The surface this binder covers on HypA, a hydrogenase maturation factor from Actinomycetota, has two parts: an exposed β-strand, where acidic and hydrophobic side chains mingle, and the N-terminal helix beside it.

The target's sequence: MVMHELGLLTAVVEAILQAADTASASKVNEVSLKVGTLSGAVPEALYGAWPIATDRTICEDAQLRLNVIPATVYCSKCRQNVTIDEFFALLCPVCATPTGQLATGREFEIEWVEWDCPDTVGAPAAGTDTGSMLATTNTSKLD

The starting design, a 63-residue minibinder: QNKKKKKRKRVYMNARFVEYPPGTEVEYYEDPDGNYIATVYESDEYVYAVYFGPMIEEVIEEQ

Predicted complex (target, then binder):
């Protein structure tokens, strides 16, 4: 079902566009997301929705890269994270103690973006009011 | 000036998305030093809070 993934990616693109505007980026070339196997987001649906989410933006035609993060649990007795498979393990595979809380596997994050930006500061922050107020603490405007 | 045009940068955002039900009020987050701020984006079915970590830039290629 791609409607959920489209909503996620629309939010991703809006966050990128706000940061790109602050940095005066002219084109986004690639976006890397961390996607936990337990995040609820399906990689194939993300790839399918990406062209729709990026259409008519500077992210259009950008490559989407998915860094899929396996699920792990913290075992307090071993003091380490241990990987679980598609089925949540009930016992630590190292020490057989009941498993602790999930340490990884629910991520949905922009890891990085690659974009083209000018060598010189062309303009101060454009008058973008609503969507940029949280991202405008970025110092890229002073470059 | 110095260069013909543009640089290609990789910008590590480490921006984490959290989904909430519609109508949820998301509290803005700042670390104790006030360096991080949450952004809120809404869709028809969810409220997304985006938490940015420190941005780290790396120049990949000058063109």
């Amino acid at each position: 079902m791609v409607m959920h993934e489209l909503g996620l990616l629309t939010a991703v693109v809006e966050a990128i566009l706000q940061a790109a505007d602050t940095a005066s980026a002219s084109k986004v070339n690639e976006v890397s997301l961390k996607v936990g196997t337990l995040s609820g987001a399906v990689p194939e649906a993300l790839y399918g929705a990406w062209p729709i989410a990026t259409d008519r933006t500077i992210c259009e035609d950008a490559q989407l890269r998915l860094n899929v993060i396996p699920a792990t649990v913290y075992c307090s007795k071993c003091r380490q994270n241990v990987t679980i498979d598609e089925f949540f393990a009930l016992l630590c595979p190292v020490c057989a103690t009941p498993t602790g809380q999930l340490a990884t596997g629910r991520e949905f994050e922009i890891e990085w973006v690659e974009w083209d930006c000018p060598d010189t500061v062309g303009a101060p922050a454009a008058g973008t009011d609503t969507g940029s107020m949280l991202a405008t603490t970025n110092t890229s405007k002073l470059d | 000036q110095n260069k013909k045009k543009k640089k290609r940068k990789r910008v590590y955002m480490n921006a984490r998305f959290v989904e909430y039900p519609p109508g949820t009020e998301v509290e803005y987050y700042e670390d104790p030093d006030g360096n991080y701020i949450a952004t809120v984006y809404e869709s028809d079915e969810y409220v997304y809070a985006v938490y940015f970590g420190p941005m780290i830039e790396e120049v990949i290629e000058e063109q």

The binder's stretch from K5 to F17 runs along the target strand, pairing backbone to backbone and setting basic side chains beside acidic ones. Its aromatic residues F17, Y41, Y48 and F52 lie against the target helix. Every structure here is generated by a model, and every effect on binding is predicted from those structures rather than measured.

Each round makes swaps in the current lead, the best design so far. Residues belong to the binder unless marked as the target's.

Q: What do K9R, R10K and Y46P do to the starting design?

A: Computed binding goes down, and the swaps are dropped. Originally, K9 hydrogen-bonds to target W115 through the backbone, R10 lies on target W112 and forms a salt bridge with target E114, and Y46 touches target H4. The variant cannot be placed reliably, so the cause is unclear, but preserving charge is evidently not enough for this combination.

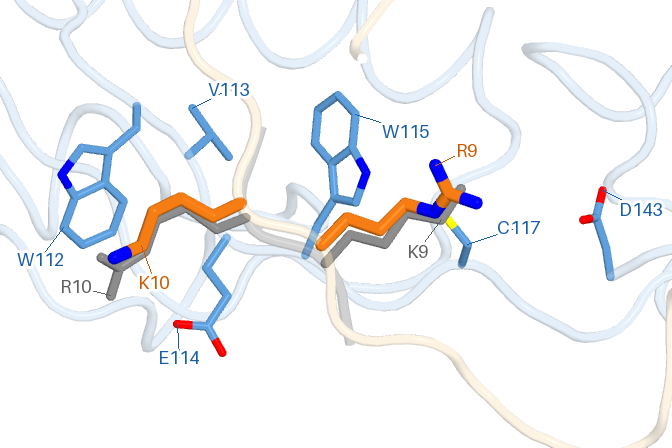
K9R and R10K, with old side chains in gray, new ones in orange, and target residues, including W112, E114, W115 and C117, in blue. These views use one predicted model apiece and draw its polar contacts as dashes; the text counts only contacts that most of the models share.

Q: What about I37M with Y41N?

A: Computed binding holds level, and the starting design stays. Position 37 lets go of target T137, while the smaller N41 keeps target A11 but loses target E14 and A15. V40 and F17 pick up those helix contacts, which may compensate. The salt bridge from K6 to target D116 also disappears.

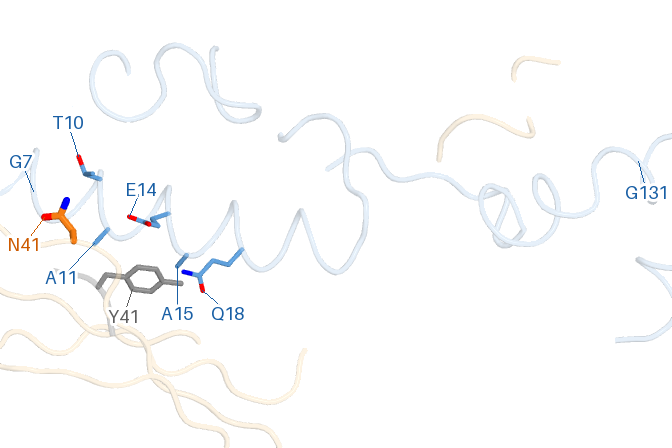
Y41N beside target A11, E14 and A15.

Q: And I60V alone?

A: By the model, the design is about as likely to bind, so the swap is not kept. Valine, a carbon shorter, only grazes target E114, where isoleucine rests against it. That contact probably contributes little.

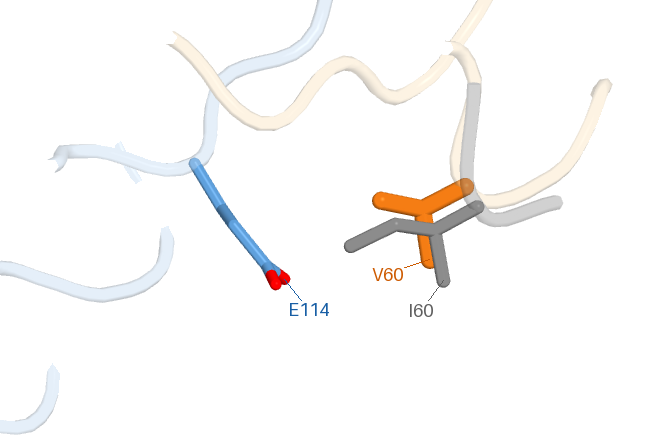
I60V beside target E114.

Q: How do K6I and G53P fare?

A: They are predicted to boost binding, and the variant becomes the current lead. Position 6 gives up its salt bridge with target D116 but still lies against it and now reaches target C117, while V40 gains target A11. Isoleucine's branched side chain suits a strand, and proline may stiffen the loop at 53, which has no lasting target contact before or after. Either swap could be responsible.

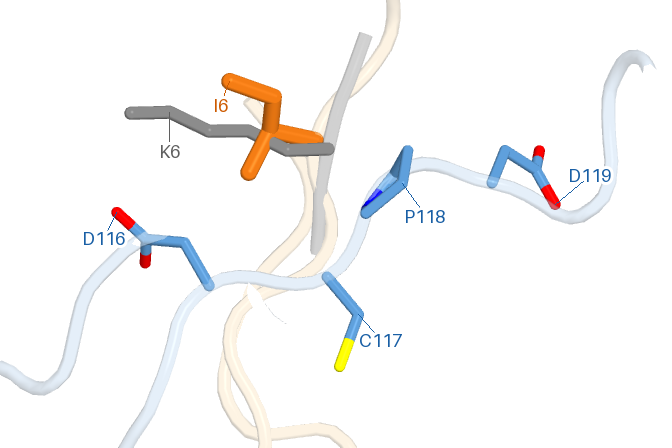
K6I beside target D116, C117, P118 and D119.

Q: What follows from V18I and V40I?

A: Computed binding is essentially unchanged, and the pair is set aside. Position 18 stays off the target. Position 40 keeps target A11 and exchanges target A15 for target E14, so the added bulk seems merely to move its contact along the helix.

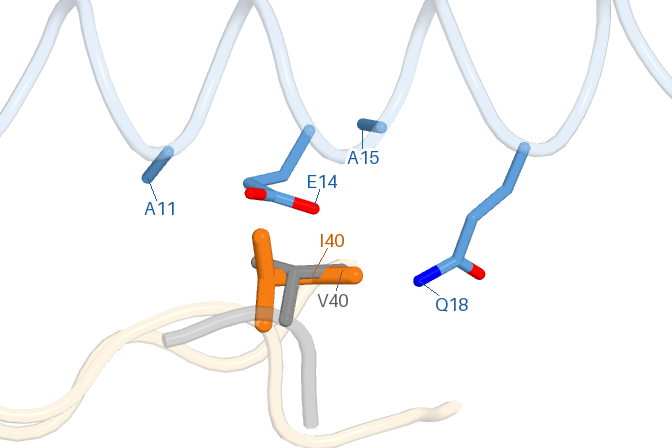
V40I beside target A11, E14, A15 and Q18.

Q: Suppose the swaps are R10W and I60N?

A: The design is far less likely to bind, by the model, and is discarded. With no dependable pose, only chemistry suggests a reason: tryptophan cannot replace the salt bridge from R10 to target E114. I60 only brushes that glutamate, but a polar asparagine might unsettle the binder's own strand.

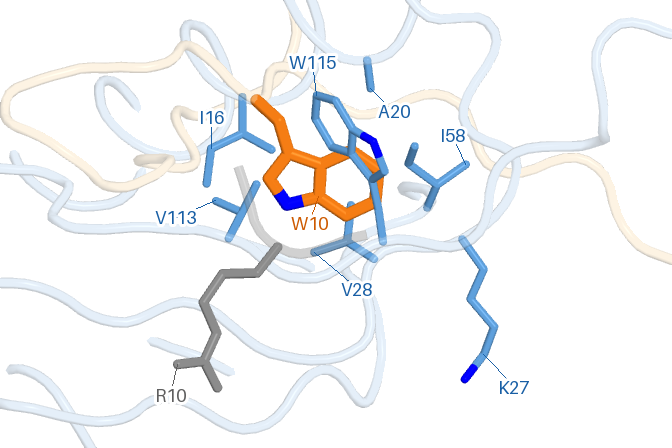
R10W, with the variant laid onto the earlier design's pose, and target residues including I16, V113 and W115.

Q: Where do K5P, R10N and E30D take the design?

A: Computed binding falls, and the current lead stands. P5 retains the backbone hydrogen bond to target D119, and position 30 remains off the interface. The short, neutral N10 loses the salt bridge to target E114 and scarcely reaches target W112. That loss is a plausible cause, though the binder also shifts, rearranging other contacts.

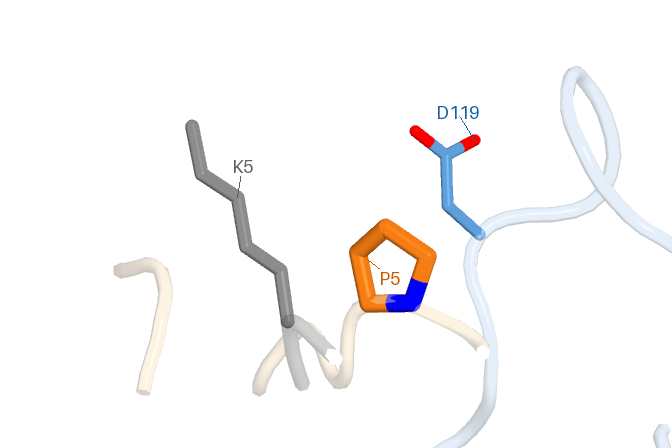
K5P beside target D119.

Q: What happens with K9V, M13Y and F17Y?

A: They are predicted to diminish binding sharply, and none is kept. In the current lead, K9 lies against target C117, M13 against target I110, V113 and W115, and F17 among target A11, V12, F108 and I110. Tyrosine's bulk and hydroxyl may fit these hydrophobic sites poorly, but the variant's placement is too uncertain to tell.

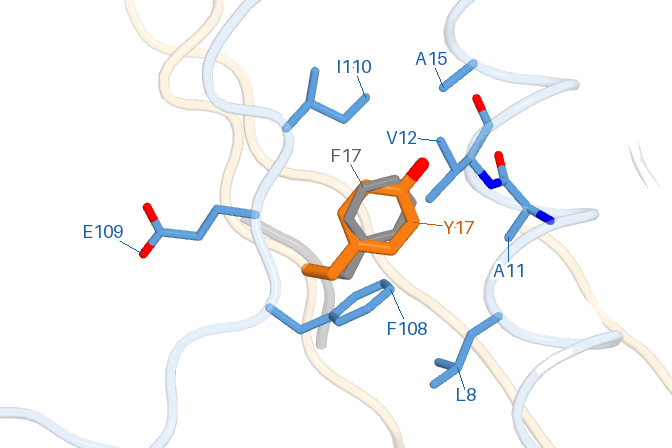
F17Y beside target A11, V12, F108 and I110.

Q: And F17I by itself?

A: Computed binding stays about the same, so F17 remains. Isoleucine gives up target A11 but keeps target V12, F108 and I110, including the backbone bond to target F108. As the binder shifts, V50 meets target A15 and V40 leaves target A11. An aromatic ring appears dispensable here.

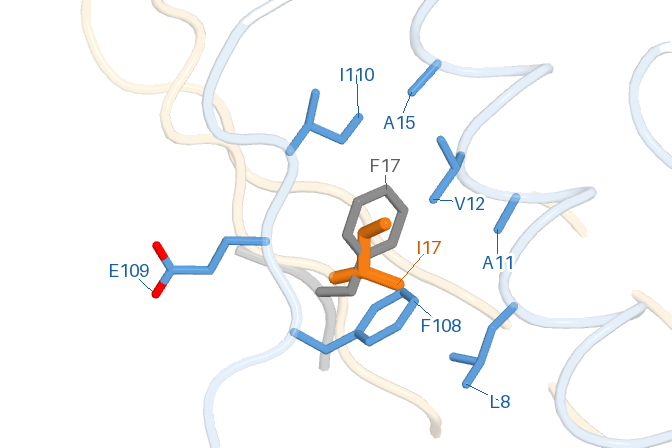
F17I beside target A11, V12, F108 and I110.

Q: What comes of N14H with R16Y?

A: By the model, this variant is less likely to bind, and it is dropped. H14 preserves the backbone bonds to target I110 and E111, and Y16 still rests on target E109, though V40 loses target A11. These contacts explain little; removing a positive charge beside target E109 may matter.

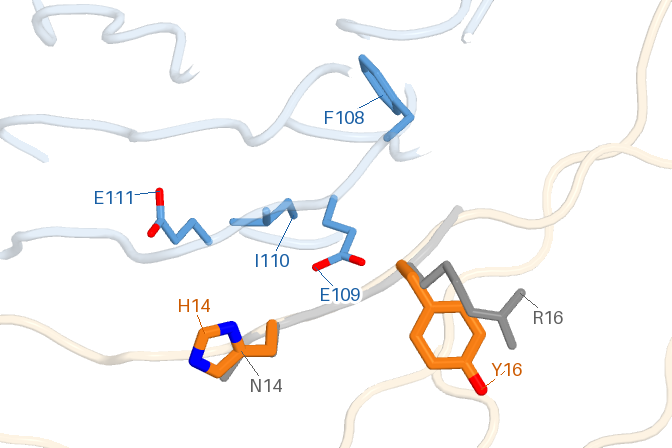
N14H and R16Y beside target F108, E109, I110 and E111.

Q: How about R10A, R16H and F17K?

A: Computed binding drops steeply, leaving the current lead in place. No trustworthy pose emerges. Alanine cannot form a salt bridge with target E114, histidine offers little charge to target E109, and lysine would bring a charge into the hydrophobic patch around target V12. Any of these could contribute.

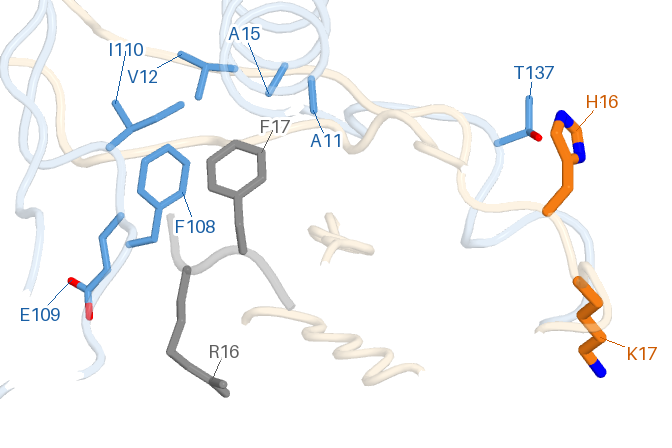
F17K and R16H, with the variant laid onto the earlier design's pose, near target V12, F108, E109 and I110.

Q: What does Y46T do alone?

A: It is predicted to diminish binding, so tyrosine stays. Y46 only skims target H4, and threonine makes no lasting contact. The binder moves, with Y41 gaining target E14, A15 and Q18 while V40 loses target A11. Tyrosine may help set the loop's shape or the binder's angle, since its light contact hardly explains the result.

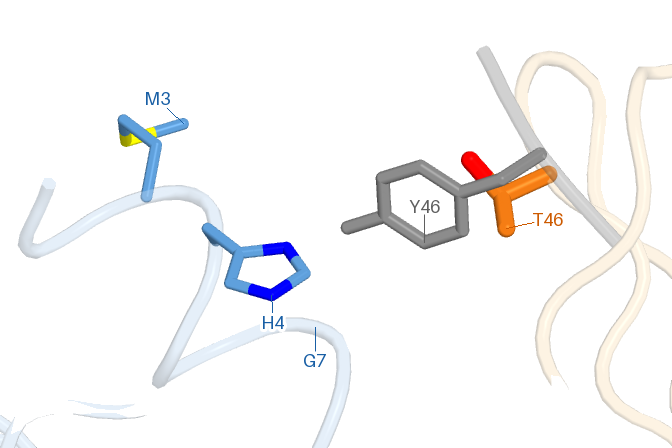
Y46T beside target M3, H4 and G7.

Q: What about A15M and Y48R?

A: Computed binding goes down, and neither swap survives. The binder's M15 keeps its backbone bond to target I110 and reaches target A15. R48 touches only target L8, whereas tyrosine also covers target G7 and A11. Losing a flat ring over these small helix residues may outweigh the contacts gained with target I16 and A19 as the binder shifts.

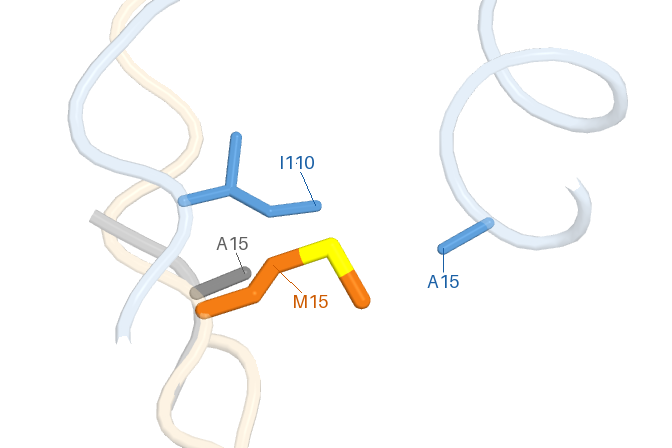
The binder's A15M beside target A15 and I110.

Q: And if A15D comes with F52K?

A: The design is less likely to bind, by the model, and is set aside. D15 keeps its contacts with target I110 but places a charge against that hydrophobic residue. K52 trades packing on target A15 for a hydrogen bond to target Q18, and N14 loses its backbone bond to target E111. Either new charge may be poorly suited to this nonpolar area.

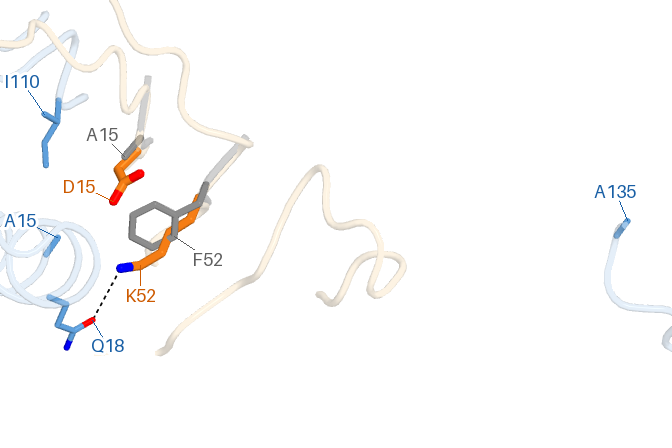
A15D and F52K beside target A15, Q18 and I110.

Q: What is the effect of M13V, F17W and A38T?

A: They are predicted to diminish binding greatly, and all are dropped. Valine may be too short to span target I110, V113 and W115 as M13 does, and tryptophan may be too large for F17's place by target V12 and F108. A38 has no lasting target contact to lose. These remain guesses, because the model cannot place the variant with confidence.

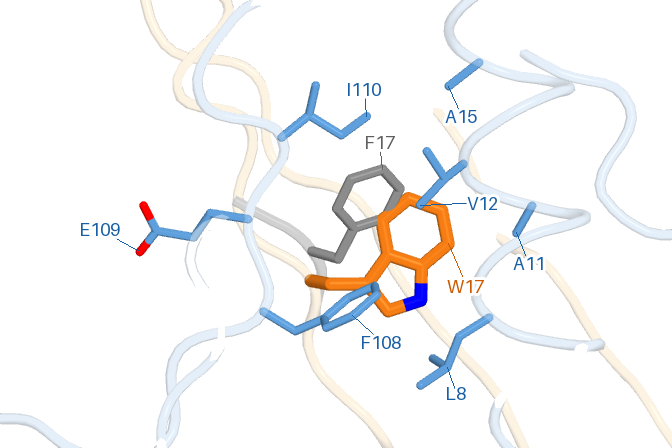
F17W beside target A11, V12, F108 and I110.

Q: How does the design respond to K5F, R8A and R10Y?

A: Computed binding falls a long way, and the current lead is retained. The backbone bond from K5 to target D119 need not depend on lysine, but the salt bridges from R8 to target D116 and from R10 to target E114 require charge. Their removal is a reasonable suspect, although the model settles on no reliable arrangement.

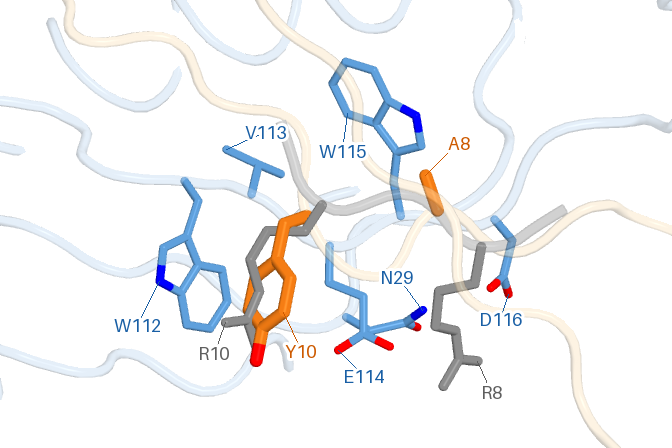
R8A and R10Y beside target N29, W112, E114 and D116.

Q: What do K3V, N14E and Y28Q bring?

A: By the model, the variant is less likely to bind, so it is not kept. Position 3 loses its contact with target V121, and position 28 stays off the interface. The binder's E14 keeps the backbone bond to target I110 but loses the one to target E111, perhaps because the two glutamates repel each other.

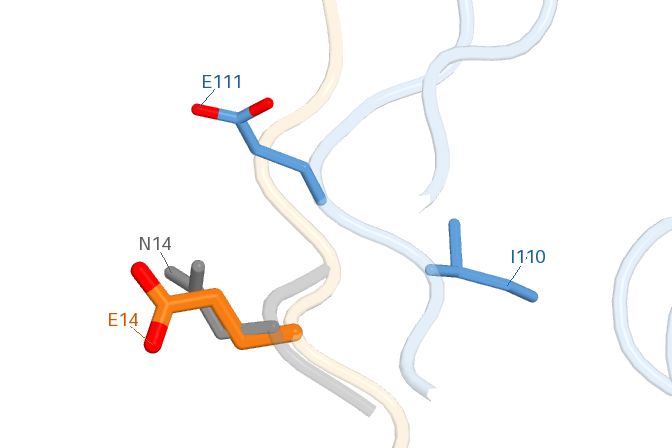
N14E beside target I110 and E111.

Q: Suppose K4N, F17I and A38M come together?

A: Computed binding goes up, and all three swaps enter the current lead. Position 4 remains off the target. I17 holds target V12 and F108 but lets go of target A11 and I110, while M38 reaches target Q18, which alanine does not. As the binder shifts, E19 settles against target H4, V50 meets target A15 and M13 leaves target W115. Since F17I alone makes little difference, methionine's reach is a plausible source of the gain, though no variant isolates it.

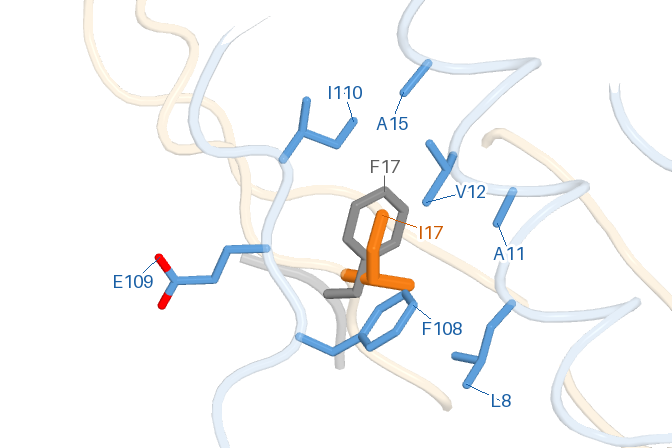
F17I beside target A11, V12, F108 and I110.

Q: And V18I on its own?

A: It is predicted to boost binding, and the variant becomes the current lead. Neither valine nor isoleucine has a lasting target contact here, so contacts do not explain the gain. The extra carbon may firm up the binder's own packing next to I17. Paired with V40I in an earlier lead, the same swap makes little difference, so its effect seems to depend on context.

This design is the overall best. It carries K4N, K6I, F17I, V18I, A38M and G53P, its interface is confidently predicted, and by the model it is far more likely to bind than the starting design.

Its sequence: QNKNKIKRKRVYMNARIIEYPPGTEVEYYEDPDGNYIMTVYESDEYVYAVYFPPMIEEVIEEQ

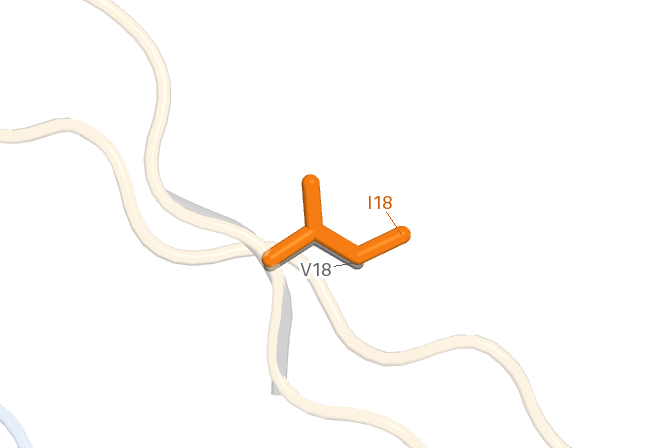
V18I, with no target residue close enough to be drawn.



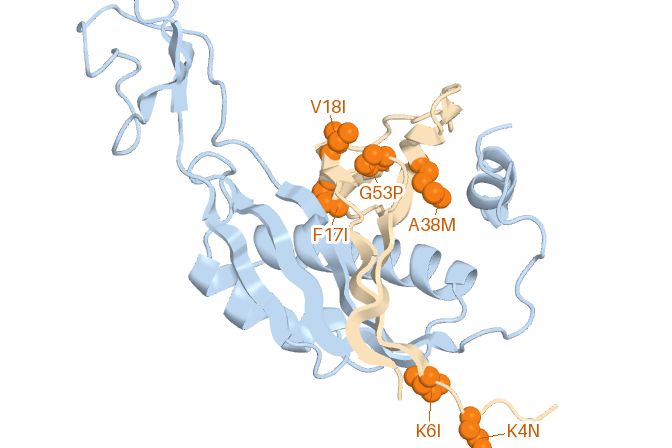
The whole final complex, with the target in pale blue, the binder in pale orange and the side chains that differ from the start as orange spheres.

What, then, does this target want from a binder? The predictions favor a chain that pairs its backbone with target F108 through D119, as positions 5 to 17 do here. Along it they favor basic side chains beside the acids: K7 at target D119, R8 at target D116, R16 at target E109 and especially R10 at target E114. Every variant that replaces R10 loses computed binding, though always alongside other swaps. Position 6 can do without its charge.

Toward the hydrophobic patch of target V12, F108, I110 and V113, they favor modest nonpolar side chains: V11, M13, A15 and isoleucine or phenylalanine at 17. Over the helix they favor Y46 near target H4, Y48 across target G7, L8 and A11, F52 on target A15 and M38 at target Q18, with I18 possibly lending support from behind. They argue against shrinking Y46 to threonine and, on the evidence of combined swaps, against charges at 15, 17, 48 or 52, a ring larger than phenylalanine's at 17, and an acid at 14 beside target E111.